# Mutating a minibinder against thiosulfate sulfurtransferase GlpE

The target was the thiosulfate sulfurtransferase GlpE from a Cellvibrionales bacterium.

Target sequence: MTKLMRIDCETASEIYLQGGSQLIDIRDQESYLAGHIADAIHIDNSSLSQFIASAETSQPLLIYCYHGNSSQQAGEHFINQGFEQVYSVDGGFEQWQHSPPITKKPEA

Starting binder sequence: MEVVDIGNVEFTVSEELAEEIIEEGANEIPYFSAEGAVNHLKLKFESVEAVKLPEEGSIESYRVEVDGEPAILSYDKRQ

A model of the two together, with the target as the first chain:
């Protein structure tokens, strides 16, 4: 049975930089527009069904919110929809914005 | 009236209405906002009236009537 995995921001950046994962931001639209992790897709209740219908459930899914609480509930939903690797980012955007994956160099 | 958490939203509703909302699948989806929960109710029930209440800090709230039954929905945007 797939379980939601809670990870810290450093681990989230490592997974994202490996490629092949999807990154979604579930904060409110105003916050997303003000600043978000690069390439993160904004998902809200109106876009949720379409995202699930079009997503590759075998790809790792990284979810973040403001502080890392609501992304856990959202992650459980994605697991119930058949997503195989679901990660919730502890600390959310509040923490991750200070060390986003773009600021980490790929292997030199 | 009881206070129950459904999909990361706090519902202040009668026990009967809470059961109806859950039966309509509200607990099977995440809500990312109080507005999202209101819109879900509008899709599932015939008559839903909602008035947004003034925000208190990061708490978004609506006063709602679902088929004439009152409810209050609250969501902390900084979860």
């Amino acid at each position: 049975m797939t379980k939601l995995m809670r990870i810290d921001c450093e681990t989230a950046s490592e997974i994202y930089l490996q490629g092949g994962s999807q990154l979604i931001d579930i904060r409110d639209q105003e916050s997303y527009l003000a600043g978000h992790i690069a390439d993160a897709i904004h998902i809200d209740n109106s876009s949720l069904s379409q995202f699930i219908a079009s997503a590759e459930t075998s790809q790792p899914l990284l979810i973040y919110c403001y502080h890392g609480n609501s992304s856990q509930q959202a992650g459980e939903h994605f697991i119930n929809q058949g997503f195989e690797q679901v990660y919730s980012v502890d600390g959310g955007f509040e923490q991750w914005q200070h060390s986003p994956p773009i600021t980490k160099k790929p292997e030199a | 009236m009881e206070v129950v958490d459904i999909g990361n939203v706090e519902f202040t509703v009668s026990e009967e209405l809470a059961e109806e909302i859950i039966e309509e699948g509200a607990n099977e989806i995440p809500y990312f906002s109080a507005e999202g929960a209101v819109n879900h109710l509008k899709l599932k029930f015939e008559s839903v009236e909602a008035v947004k209440l003034p925000e208190e800090g990061s708490i978004e709230s609506y006063r709602v009537e679902v088929d004439g039954e009152p409810a209050i929905l609250s969501y902390d945007k900084r979860q």

All structures and effects on binding described here were predicted by computer rather than measured.

## Y31E and R78M

Changing the binder from Y to E at position 31 and R to M at position 78 was predicted to impair binding. Both were loop residues: Y31 had only grazed target N45, while R78 had rested against target Y66 and H67, with a backbone hydrogen bond to H67. The mutant could not be placed reliably, and neither mutation could be blamed alone.

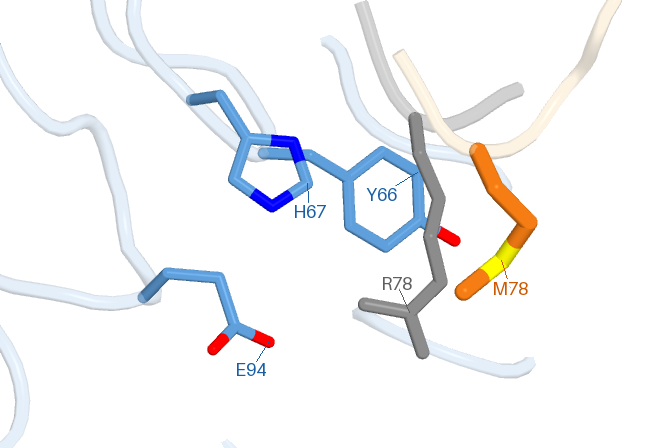
R78M is shown with target Y66, H67 and E94, with the old side chain gray, the new one orange and target residues blue. Here and below, any dashes link polar atoms that lie close in one sampled model; the text goes by what most predictions agree on, which may be fewer bonds.

## N8G

With N to G at position 8, computed binding went down. This loop asparagine had lain against target Q73, and the mutant's placement was uncertain. Glycine may have both removed a useful contact surface and loosened the loop.

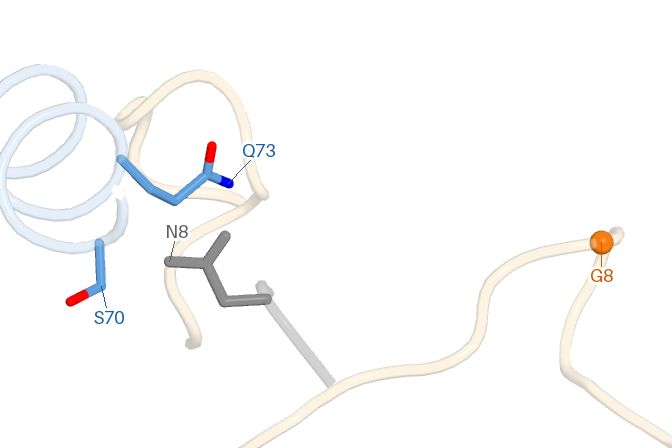
N8G is overlaid on the earlier design's pose, beside target S70 and Q73.

## G7N

The mutant with G to N at position 7 ranked better and became the incumbent. Glycine had scarcely reached target Q73, whereas asparagine hydrogen-bonded to H77 on the same target helix. Binder Q79 also gained a main-chain hydrogen bond with target H67. A polar side chain able to reach the helix probably helped.

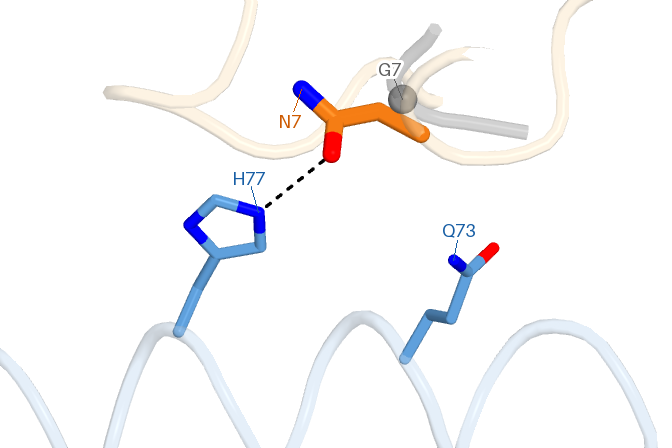
G7N is shown with target Q73 and H77.

## R78I

R to I at position 78 was predicted to destabilize the complex. Isoleucine kept the packing against target Y66 and H67 and the backbone bond to H67, but lacked the hydrogen bond arginine made to Y66 in the incumbent. Elsewhere, binder N7 lost its bond to target H77 and binder K77 left target D28, although binder E28 gained a backbone bond to H77. Isoleucine, which branches close to the backbone, may have fitted this loop poorly.

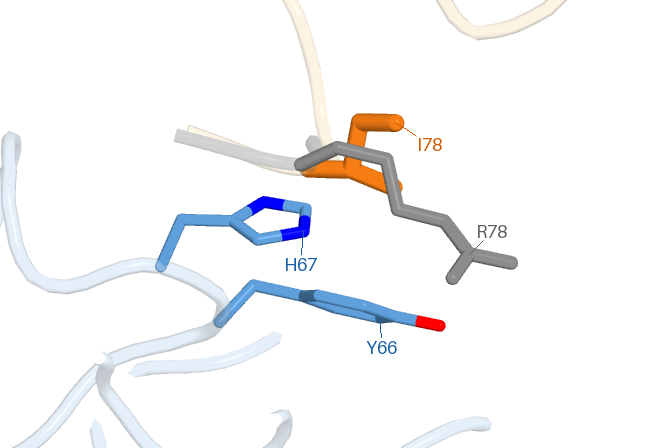
R78I appears beside target Y66 and H67.

## Y31N

Y to N at position 31 ranked worse. Both residues only brushed target N45, so the effect was probably indirect. Hydrogen bonds from binder N7 to target H77 and binder R78 to target Y66 disappeared, while N7 settled against target Q73 and binder E28 gained a backbone bond to H77.

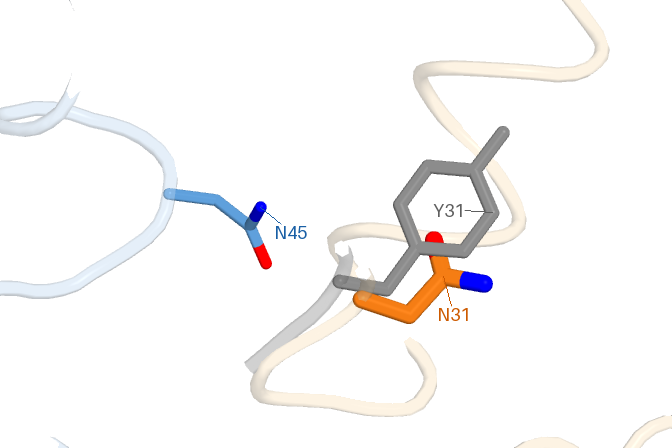
Y31N is drawn with target N45.

## N7L and E28Y

Computed binding fell sharply with N to L at position 7 and E to Y at position 28. N7 had hydrogen-bonded to target H77, which a leucine side chain cannot do, and loop residue E28 had skimmed target H77 and Q81. No dependable arrangement emerged, and the two effects could not be separated.

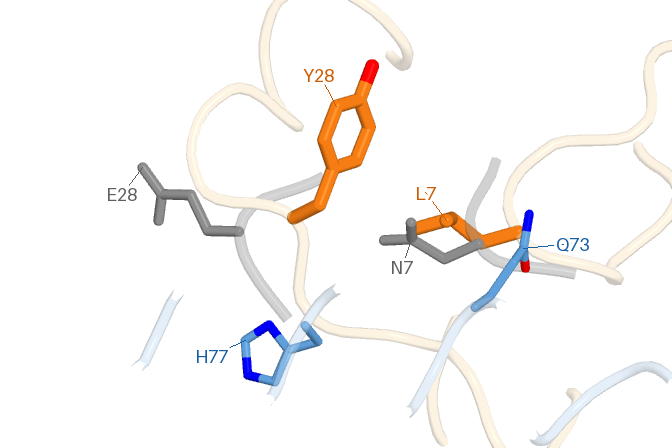
N7L and E28Y are shown with target Q73 and H77.

## P30N and F32L

P to N at position 30 with F to L at position 32 ranked far worse. P30 had packed against target L48 and H77, and F32 against target I26, I43, D44, N45, L48 and A74; both made backbone hydrogen bonds to N45. The mutant's position was unresolved. Losing proline's rigidity, or the ring that covered this largely hydrophobic patch, could have unsettled the loop.

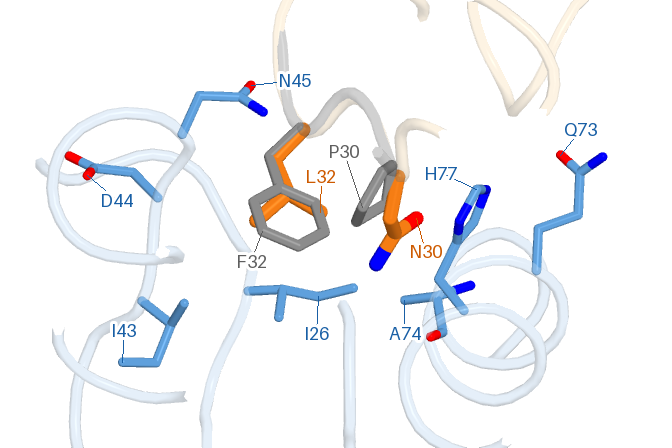
F32L and P30N are overlaid on the earlier pose, with target I26, I43, D44, N45, Q73, A74 and H77.

## N8L

N to L at position 8 was predicted to improve binding and was carried forward. In the incumbent, asparagine had packed against target S70 and Q73 and hydrogen-bonded to both, in the case of S70 through its backbone. Leucine kept only the packing, and the bonds from binder N7 to target H77 and binder Q79 to target H67 also vanished. Nonpolar contact with this helix apparently outweighed those hydrogen bonds, perhaps because leucine sheds water more readily.

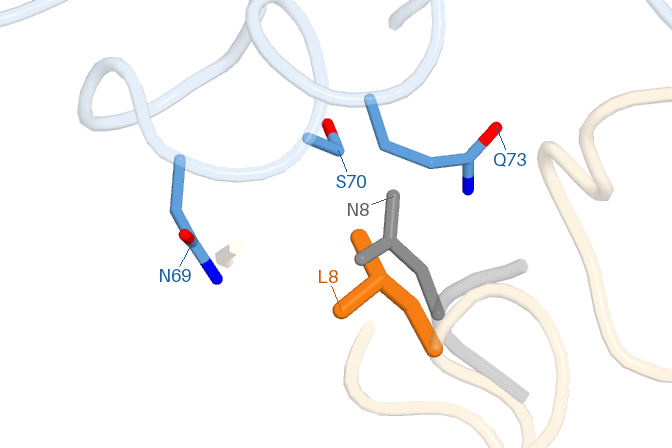
N8L appears with target N69, S70 and Q73.

## E28R and S33A

Together, E to R at position 28 and S to A at position 33 were predicted to destabilize the complex greatly. The original loop residues had made only glancing contact, E28 with target H77 and S33 with target N45. The mutant had no trustworthy placement, and those faint contacts did not explain the loss.

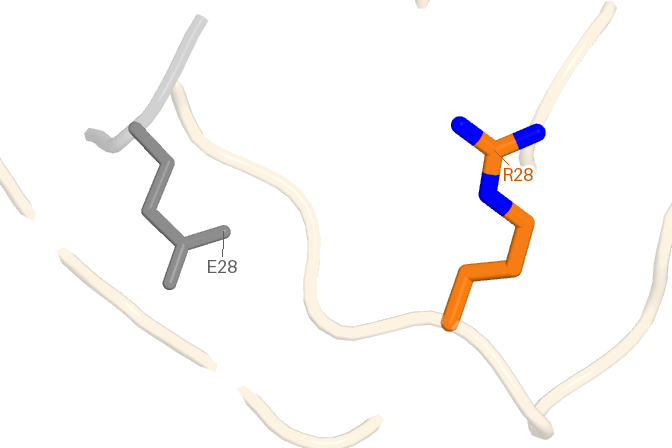
E28R is overlaid on the earlier pose, with no target residue close enough to draw.

## V13L and L43E

Computed binding went up with V to L at position 13 and L to E at position 43, and both joined the incumbent. Position 13 lay in the binder's second strand and position 43 in its second helix. Neither contacted the target steadily before or after, so the contacts offered no explanation; an effect on the binder's own fold was possible.

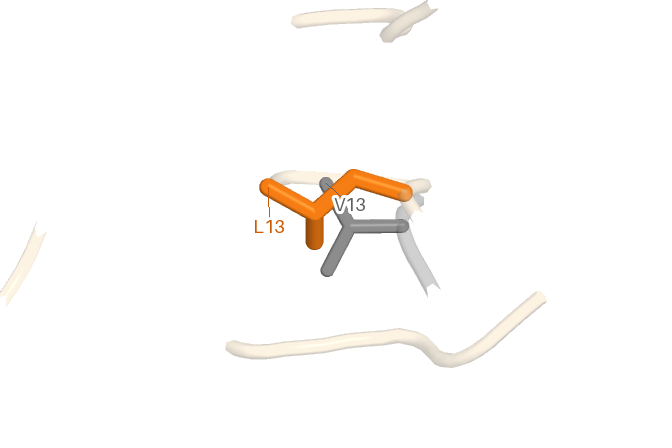
V13L is shown with no target residue near enough to include.

## S33A

On its own, S to A at position 33 ranked far worse and left the binding geometry uncertain. Because serine had hardly touched target N45, its hydroxyl may instead have shaped the binder loop carrying F32. This mutation might therefore have accounted for the loss when it was paired with E28R.

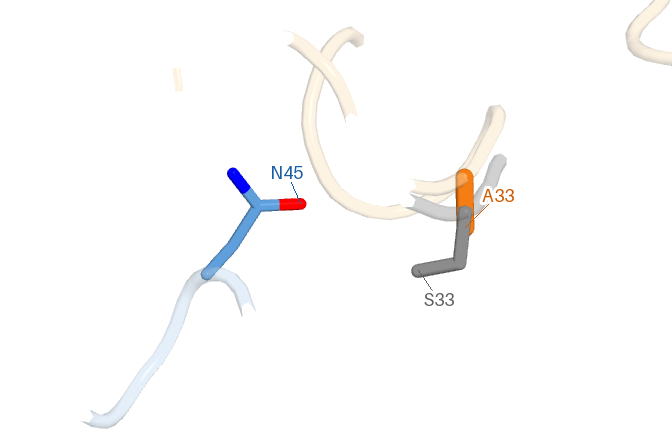
S33A is drawn beside target N45.

## S33Y and K77R

S to Y at position 33 with K to R at position 77 was predicted to impair binding severely. S33 had bordered target N45, and loop residue K77 had leaned on the acidic target D28. No reliable complex was obtained. Since arginine preserved the positive charge, losing serine was the likelier cause, though K77R was not tested alone.

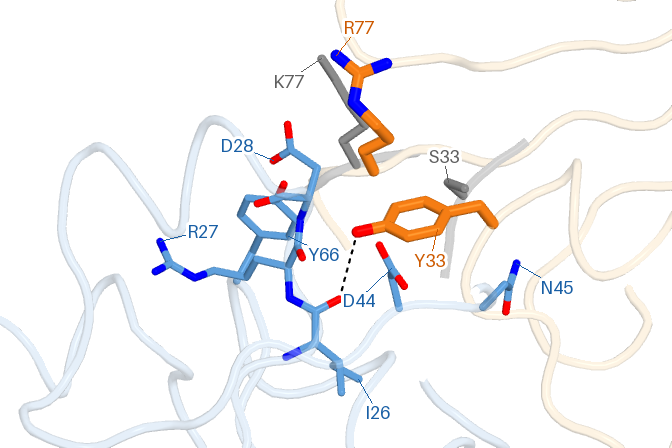
K77R and S33Y are shown with target I26, R27, D28, D44, N45 and Y66.

## E28R and Y75W

With E to R at position 28 and Y to W at position 75, computed binding dropped steeply. Residue 28 still only grazed target H77, while tryptophan, in the binder's fifth strand, pressed against target S70, which tyrosine had barely reached. The contacts did not account for the drop; either the charge reversal or the added bulk could have been responsible.

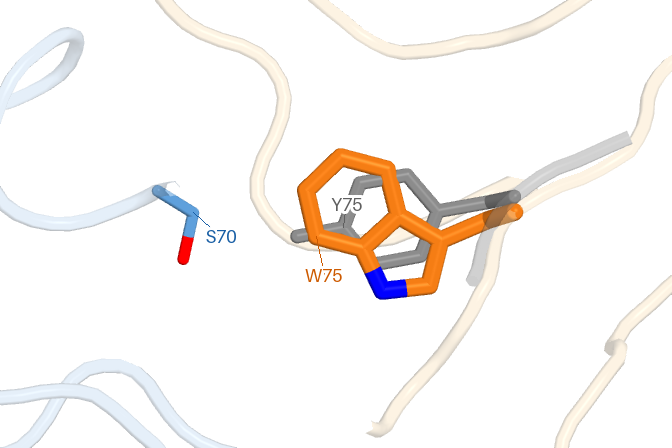
Y75W appears next to target S70.

## L8V and F32G

The mutant carrying L to V at position 8 and F to G at position 32 ranked far worse and could not be positioned with confidence. Valine shortened the side chain that had met target S70 and Q73, and glycine removed the entire ring from the patch around target I26, I43 and L48. The missing ring seemed the greater injury, although no mutant isolated it.

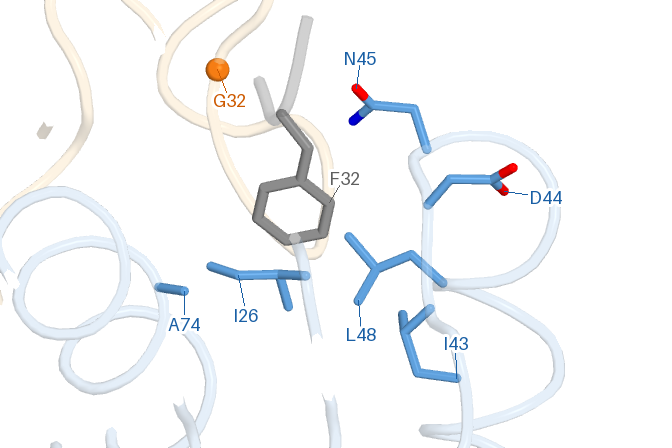
F32G is overlaid on the earlier pose, with target I26, I43, D44, N45, L48 and A74.

## Q79N

Q to N at position 79 left computed binding essentially unchanged, and the incumbent stayed. The terminal glutamine had made main-chain hydrogen bonds with target N69 and S70, plus a further bond to N69. Asparagine merely skirted target C65 through S70, while binder P30 gained contact with target A74. Either that packing compensated or the terminal bonds contributed little.

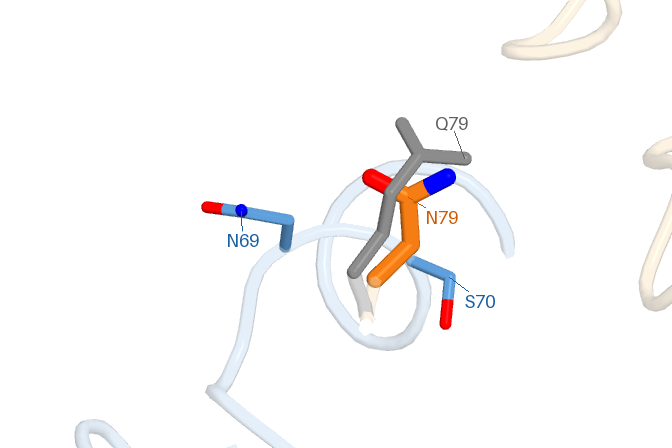
Q79N is shown with target N69 and S70.

## E28L and P30A

E to L at position 28 and P to A at position 30 were predicted to destabilize the complex strongly. E28 had lain at the edge of target H77, whereas P30 had covered target L48 and H77 and made a backbone bond to target N45. The mutant found no convincing orientation. As with P30N, losing proline was a plausible cause, but a second mutation confounded the comparison.

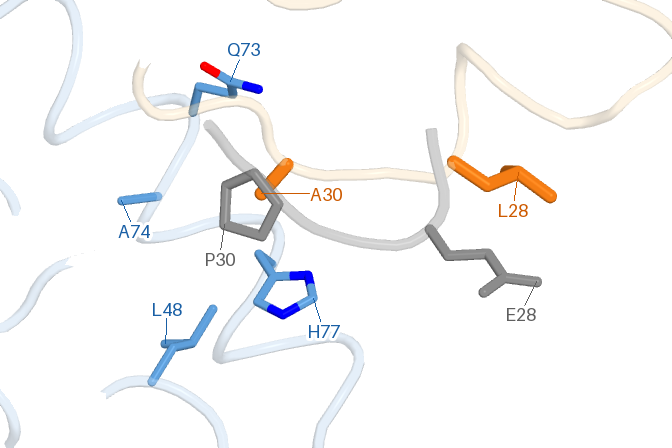
P30A and E28L are drawn with target L48, Q73, A74 and H77.

## N7Q and R78H

N to Q at position 7 with R to H at position 78 ranked better and became the incumbent. The longer glutamine hydrogen-bonded to target Q73, which asparagine had only brushed. Histidine gave up arginine's hydrogen bond to target Y66 but retained the packing against target Y66 and H67 and the backbone bond to H67. Its flat ring may have suited these aromatic neighbors better than isoleucine had, although neither mutation could be credited alone.

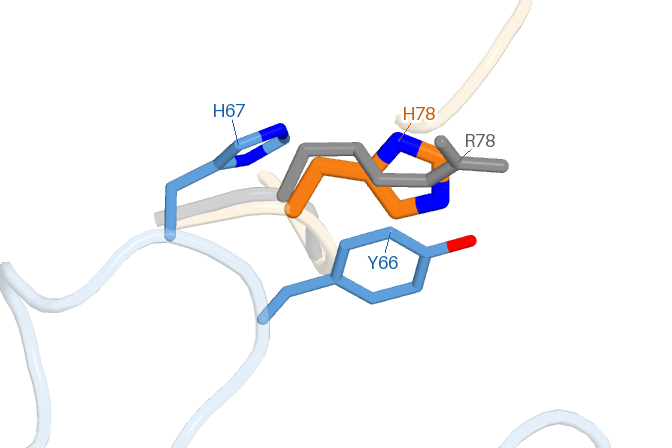
R78H appears beside target Y66 and H67.

## The design with G7Q, N8L, V13L, L43E and R78H

This incumbent was the best design overall. It ranked far better than the starting binder, and its interface was predicted with confidence.

Final binder sequence: MEVVDIQLVEFTLSEELAEEIIEEGANEIPYFSAEGAVNHLKEKFESVEAVKLPEEGSIESYRVEVDGEPAILSYDKHQ

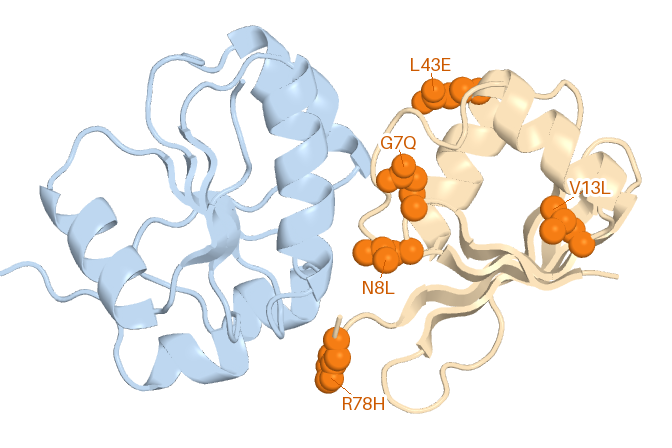
The whole final complex is shown with the target pale blue, the binder pale orange and side chains that differ from the start as orange spheres.

The predictions favored a binder loop with aromatic F32 on the target's hydrophobic patch, P30 against target L48 and H77, and backbone bonds from both to target N45. Along the target helix bearing S70 and Q73, they favored leucine at binder position 8 and a hydrogen-bonding amide at position 7. At the binder's tail, the best design kept K77 against target D28, and position 78 appeared to suit a flat-ended side chain, histidine or arginine, against target Y66 and H67. Position 79 tolerated either amide.

The predictions argued against glycine at binder position 8, isoleucine at 78, asparagine at 31 and especially alanine at 33, even though Y31 and S33 hardly met the target. Every mutant that altered binder E28, P30 or F32 also ranked far worse, always with a second mutation present, so the cautious choice was to preserve all three.